The target is Required for respiratory growth protein 7, a mitochondrial protein from Mycosphaerellales; the sequence used may represent one domain of it. Its binding site combines an exposed strand, neighboring helices and a long loop.

Target sequence: MAMPDQVDQTCIYYDKYHAAVKREAEENHRAPRVALLQSSLNHHDLASFLEHASRTKLKTTTSVYKGTHYEYTAAEALKTYNFDLRRIGRSNDLGIDLLGIWRLPQEPRELKVLIQCKMSKPSPSMVRELEGAYVGAPAGWRGNDVMGMLISVHPTTAGVRESMQRSRLPLCFAQITATGEVLQFLWNSAAKETRLTGMSATTIYDAAGAKFGDNNDAN

Starting 64-residue minibinder: MKLRAKKLIQFDFNEDGSPWLYAYFKGQEIEVSEVEEVDENKLKLRFKLLDKEVTAYVKKEDVE

Predicted structure:
Amino acid sequence: MAMPDQVDQTCIYYDKYHAAVKREAEENHRAPRVALLQSSLNHHDLASFLEHASRTKLKTTTSVYKGTHYEYTAAEALKTYNFDLRRIGRSNDLGIDLLGIWRLPQEPRELKVLIQCKMSKPSPSMVRELEGAYVGAPAGWRGNDVMGMLISVHPTTAGVRESMQRSRLPLCFAQITATGEVLQFLWNSAAKETRLTGMSATTIYDAAGAKFGDNNDAN
Amino acid sequence: MKLRAKKLIQFDFNEDGSPWLYAYFKGQEIEVSEVEEVDENKLKLRFKLLDKEVTAYVKKEDVE
């Protein structure tokens, strides 16, 4: 029973339940009787959310409806890019909307991601909010394999990028439309240097043909 | 003109002295203004990245 931190229950709960399900299945491999614990009794993806909303006649104009819909839309959109995400209920105000695993394309490794979703225009204050959520993340989600992510319906701005670059935390920005189209993906310097080390990147040149970036091979 | 990424392509660019990675995932399109074959395996692309005109060299096999 000695859980180390009650504010971290959602992520510990998630990891603990997956481990328990695996252990119980291994003990009862011929007739598994493991009750799978759901993160939400009413919905867990876009389709089940829409069914729930229709059945309970939720107003589609509320910020709660729109926010929940967008979070599931973003999770589904990112699934095609090797993300495996779950929406977090708001039972303990962790400031995290989605969390899960990003299995890096063309690489035999994965990263943990902590995600905030915003339907409004992104702002520098949202970057600070994401930093707070990252630092306050549950146990097991504070290691050297974790990245924070801000998702918005709107494109990034110079102010947001400036705020992200000032951060020492590994952060990503993504633009995902309300219909699930991914338009922008950017990683800040900390993410590039500490999480995406060893992944190949293509050098960009300016209009005059000079190299952009600090990684210039003098040869 | 549009080229579609056949795999994750990351562009390493600098903005005001700060390096970034800008990614195109498999299936996403890059809106290019110029495409030039520079050898049998590489294309030279001219496009805009966050309102800056840039040039990049990509493998032919990585786009379509």
């Amino acid at each position: 029973m000695a859980m180390p931190d009650q504010v971290d229950q959602t992520c510990i709960y998630y990891d603990k339940y997956h481990a328990a399900v695996k252990r119980e299945a291994e003990e009862n491999h011929r007739a598994p009787r493991v009750a799978l614990l759901q993160s939400s009794l009413n919905h867990h993806d876009l389709a089940s959310f829409l069914e729930h909303a229709s059945r309970t006649k939720l107003k589609t104009t509320t910020s709660v409806y729109k926010g929940t819909h967008y979070e599931y839309t973003a999770a589904e959109a990112l699934k095609t890019y090797n993300f495996d995400l779950r929406r977090i209920g708001r039972s303990n105000d962790l400031g995290i909307d989605l969390l899960g695993i990003w299995r890096l394309p063309q690489e035999p490794r994965e990263l943990k991601v902590l995600i905030q979703c915003k339907m409004s225009k992104p702002s520098p204050s949202m970057v600070r909010e994401l930093e707070g959520a990252y630092v306050g993340a549950p146990a097991g989600w504070r290691g050297n394999d974790v990245m924070g992510m801000l998702i918005s319906v709107h494109p990034t701005t110079a102010g947001v990028r400036e705020s992200m670059q000032r951060s020492r935390l590994p952060l990503c920005f993504a633009q995902i439309t309300a219909t699930g189209e991914v338009l922008q993906f950017l990683w800040n310097s900390a993410a590039k240097e500490t999480r995406l080390t060893g992944m190949s990147a293509t050098t960009i040149y300016d209009a005059a043909g000079a190299k952009f970036g600090d990684n210039n091979d003098a040869n | 003109m549009k080229l579609r990424a056949k795999k994750l392509i990351q562009f390493d660019f600098n903005e005001d002295g700060s390096p970034w990675l800008y990614a195109y995932f498999k299936g996403q399109e890059i809106e290019v203004s110029e495409v030039e074959e520079v050898d049998e395996n590489k294309l030279k692309l001219r496009f805009k990245l966050l309102d800056k005109e840039v040039t990049a060299y990509v493998k032919k096999e990585d786009v379509e």

At the start, binder L21 and A23 pair backbone to backbone with target W187 and F185 in the strand, while binder Q10, D12 and T55 pair with target T202 and Y205 in the loop. All target residues named here are numbered above 80. Every structure and outcome below comes from computational prediction, with no experimental measurement behind it.

## Trial 1: L21Y

L21Y, in the binder's third strand, is predicted to stabilize the complex. Tyrosine keeps the backbone pairing with target W187 and the packing against W187 and K192, and trades L196 for N188 and A201. Binder D12 loses its salt bridge to K192 but gains a backbone hydrogen bond with I204. The larger ring may help by spanning the target's strand and loop. Y21 enters the baseline.

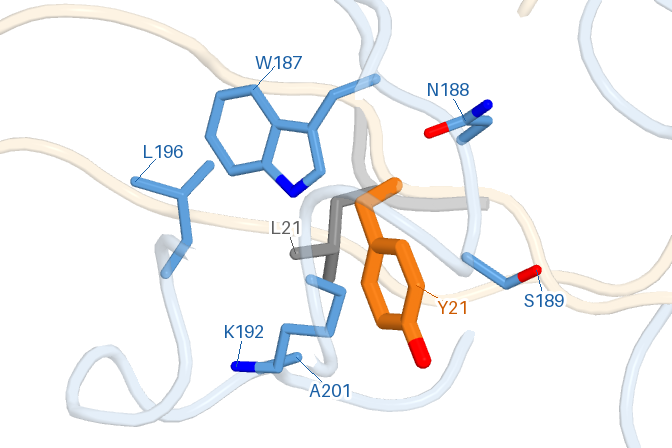
L21Y is shown with the old side chain in gray, the new one in orange, and target residues including W187, N188, K192 and A201 in blue. Dashes in these pictures mark polar contacts in a single prediction; only those that persist from model to model count as bonds in the text.

## Trial 2: Q10W, L50V and V54W

With Q10W, L50V and V54W, the design is expected to be a much weaker binder. W10 packs more widely but loses glutamine's hydrogen bonds to target W187 and the M199 backbone. V50 still touches R161, while W54 exchanges F212 for D206, and binder N14 loses its backbone pairing with F212. The bulky rings may unsettle the target loop, though no single replacement can be blamed.

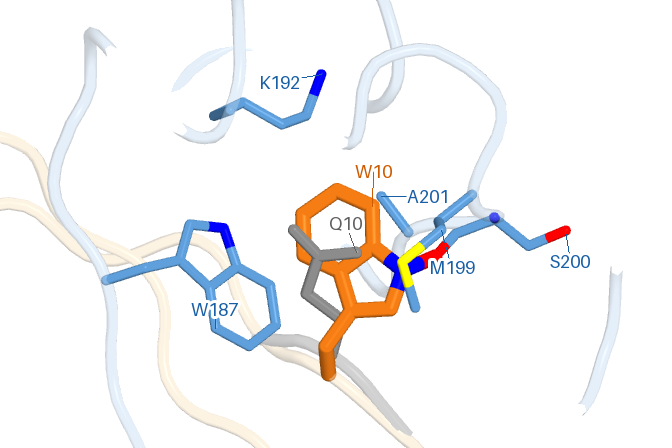
Q10W is shown with target W187, K192, M199, S200 and A201.

## Trial 3: L49A

L49A, in the fifth strand, gives a poorer predicted binder. Leucine rests against target I204, whereas alanine makes no lasting contact. The binder shifts, and its Q10 loses hydrogen bonds to M199, S200 and T202, suggesting that nonpolar bulk here helps seat it against the loop.

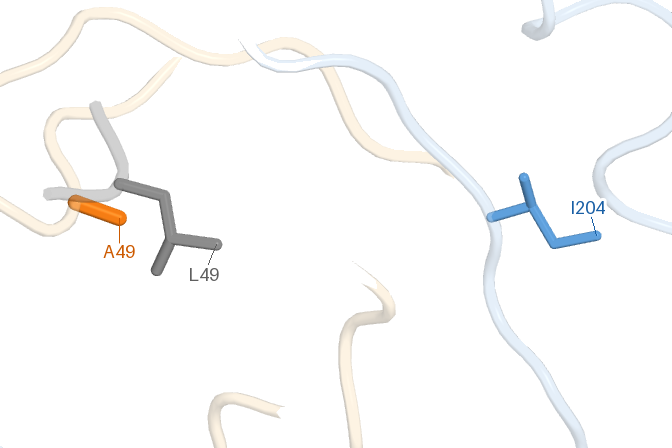
L49A is shown beside target I204.

## Trial 4: L8M, Q10P and N14M

Together, L8M, Q10P and N14M give a better predicted binder. M8, in a binder loop, keeps target P105 and M199, reaches W102, F185 and W187, and adds a backbone hydrogen bond to Q106. In the second strand, P10 gives up glutamine's side-chain hydrogen bonds but still pairs with T202. M14 packs against D214 in place of a hydrogen bond. Broader nonpolar contact plausibly explains the gain, but the individual contributions are unresolved. All three join the baseline.

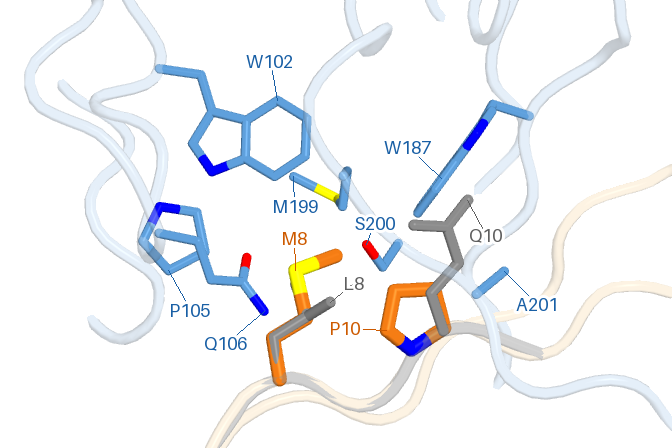
Q10P and L8M are shown with target residues including W102, P105, W187 and M199.

## Trial 5: E15K

The second-strand replacement E15K is predicted to destabilize the complex greatly. Glutamate forms a salt bridge with target R161, while lysine finds no steady partner. The reversal removes an attraction and probably adds repulsion near the arginine.

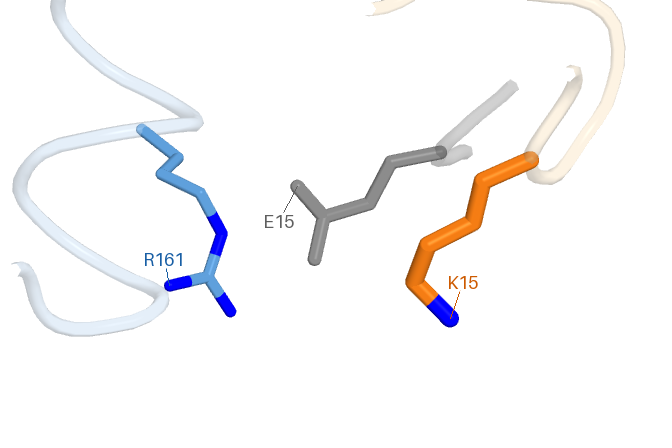
E15K is shown beside target R161.

## Trial 6: D12N, Y22N and L49M

A design carrying D12N, Y22N and L49M is expected to be a weaker binder. N12 keeps its backbone pairing with target T202 but loses that with I204. N22 retains L186 but loses Q184 and the hydrogen bond to the L183 backbone. M49 meets I204 more fully than leucine does in this baseline, apparently without offsetting those losses.

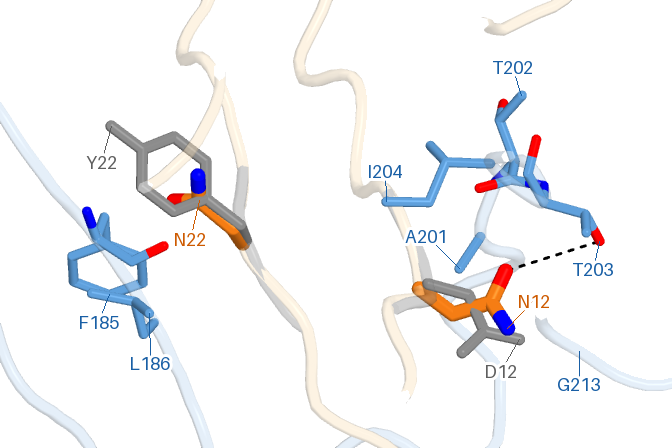
D12N and Y22N are shown with target residues including L186, T202 and I204.

## Trial 7: Y22M

Y22M alone is predicted to destabilize the complex. From the third strand, methionine still touches target L186, but it loses Q184 and has no hydroxyl to bond with the L183 backbone. Nonpolar character by itself seems insufficient here.

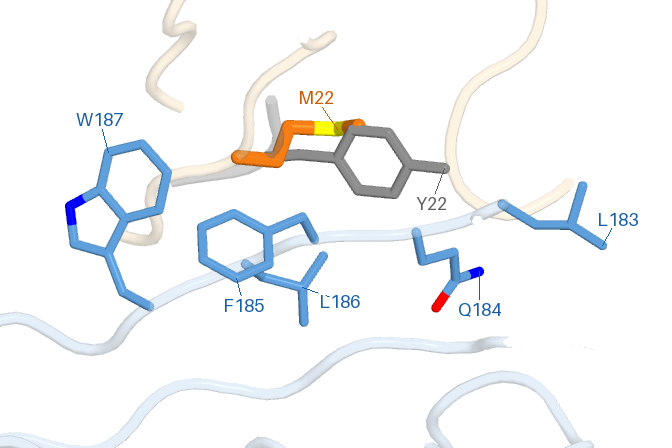
Y22M is shown along target residues L183 to W187.

## Trial 8: L50Y

L50Y, in a binder loop, makes a far poorer predicted binder. Tyrosine preserves leucine's packing against target R161 and adds a hydrogen bond to it, while binder Y21 loses touch with A201. These small changes do not explain so large a penalty.

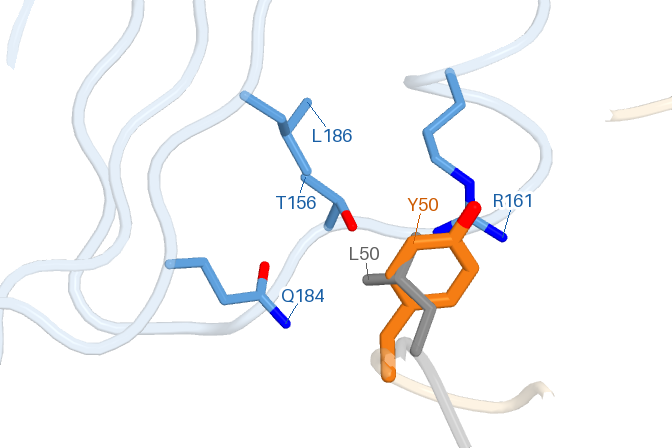
L50Y is shown with target T156, R161, Q184 and L186.

## Trial 9: Y22W

The Y22W variant is expected to be a weaker binder than the baseline. Tryptophan packs against target Q184 and L186 as tyrosine does, but lacks the hydrogen bond to the L183 backbone. Asparagine, methionine and tryptophan all lose this bond, which points to tyrosine's hydroxyl as the useful feature.

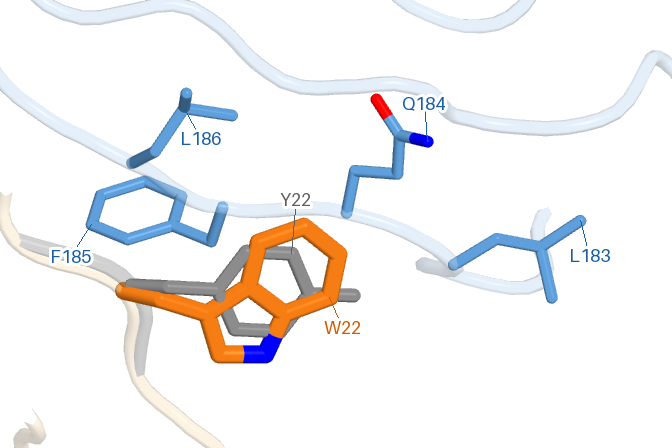
Y22W is shown with target L183, Q184, F185 and L186.

## Trial 10: W20M

W20M, in the third strand, is predicted to stabilize the complex. Methionine keeps target R161, M164, Q165 and N188 while giving up L186 and W187. Nearby, binder F13 reaches R161 and binder D12 gains a hydrogen bond to T203. A slimmer, flexible side chain may let its neighbors settle more closely. M20 is carried into the baseline.

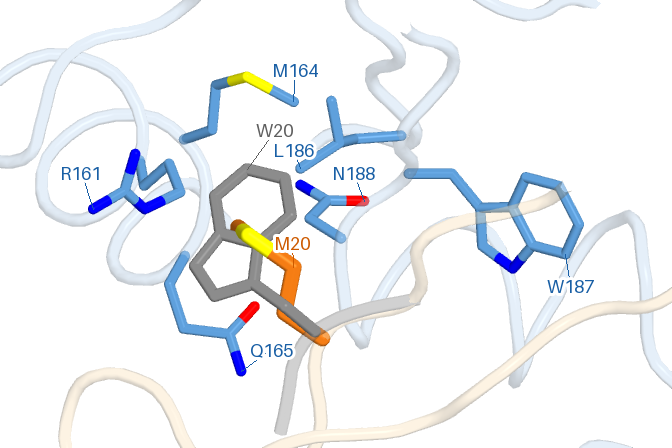
W20M is shown with target R161, M164, Q165, L186, W187 and N188.

## Trial 11: D12K, M14E and S18K

Combining D12K, M14E and S18K leaves predicted stability about the same. K12 loses the hydrogen bond to target T203. E14 loses packing against K211, G213 and D214, and K18 stays with Q165 but loses S189. All three keep the hydrogen bonds made by their backbones, which may explain the tolerance. The baseline is retained.

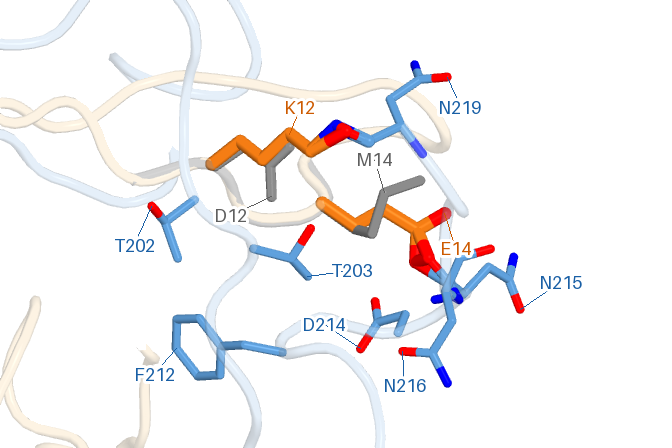
D12K and M14E are shown with target residues including T202, T203, F212 and D214.

## Trial 12: D12Q

With D12Q, the design is expected to be neither a stronger nor a weaker binder. Glutamine loses the hydrogen bond to target T203 but preserves packing against A201 and T203 and backbone pairing with T202 and I204. The side-chain bond appears dispensable, and D12 stays in the baseline.

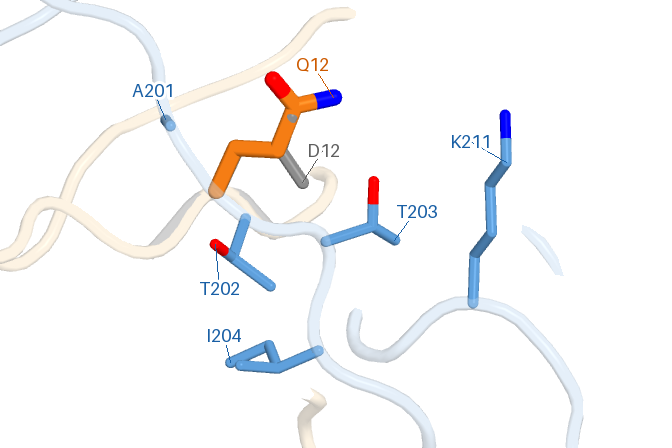
D12Q is shown with target A201, T202, T203, I204 and K211.

## Trial 13: F13L

F13L, in the second strand, yields a poorer predicted binder. Phenylalanine lies against target R161, L186, I204 and F212, linking helix, strand and loop. Leucine only grazes L186 and I204, and neighboring binder D12 loses its contacts with A201 and T203. The ring's reach and flat face probably fill this space better.

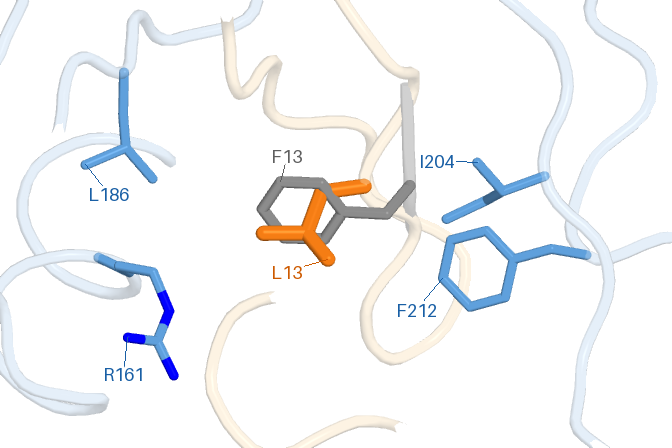
F13L is shown among target R161, L186, I204 and F212.

## Trial 14: E15D, Q28N and V54Q

The set E15D, Q28N and V54Q is predicted to destabilize the complex. D15 keeps the salt bridge to target R161 but no longer reaches E162 or Q165. N28 preserves the hydrogen bond to the V182 backbone, and Q54 keeps I204 but loses F212. The shorter acid or the polar group beside a nonpolar patch could be responsible; this trial does not separate the replacements.

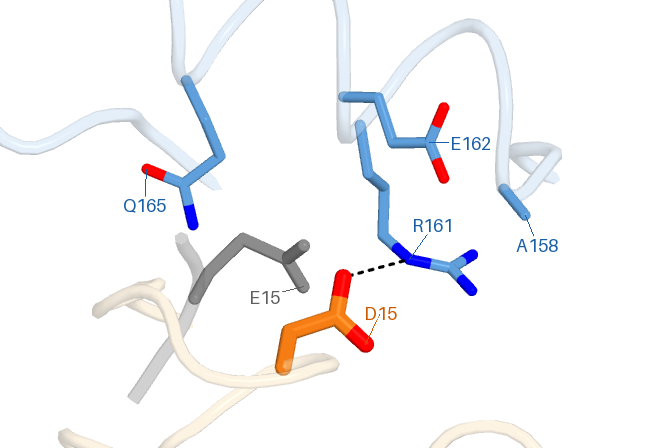
E15D is shown with target A158, R161, E162 and Q165.

## Trial 15: D12K

On its own, D12K gives a comparable predicted binder. Lysine loses the hydrogen bond to target T203 but keeps aspartate's packing and backbone pairing. Acidic, neutral and basic side chains thus fare alike, suggesting that this position acts mainly through its backbone. The baseline is unchanged.

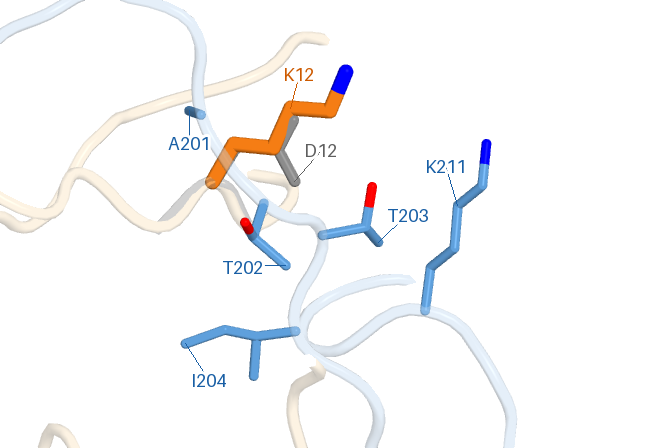
D12K is shown with target A201, T202, T203, I204 and K211.

## Final design and target preferences

The best design carries L8M, Q10P, N14M, W20M and L21Y, and is expected to be a much stronger binder than the start.

Final sequence: MKLRAKKMIPFDFMEDGSPMYYAYFKGQEIEVSEVEEVDENKLKLRFKLLDKEVTAYVKKEDVE

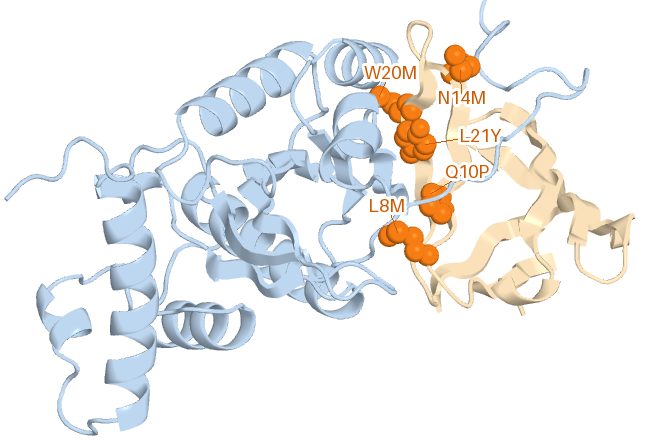
The final complex is shown with the target in pale blue, the binder in pale orange and the side chains that differ from the start as orange spheres.

The predictions favor a binder whose backbone pairs with both the target strand (F185, W187) and the long loop (T202, I204, Y205, F212). On that frame, they favor glutamate at binder position 15 facing target R161, phenylalanine at 13 bridging the site, flexible methionine at 20, and tyrosines at 21 and 22, the latter bonding to the target L183 backbone. Leucine suits binder positions 49 and 50. Binder M8, P10 and M14 are favored as a group, while position 12 accepts aspartate, glutamine or lysine.

The predictions disfavor a positive charge at binder position 15, smaller side chains at 13 or 49, loss of tyrosine at 22, and tyrosine at 50. Tryptophan at 10 or 54, aspartate at 15 and glutamine at 54 also warrant caution, although that evidence comes only from combined replacements.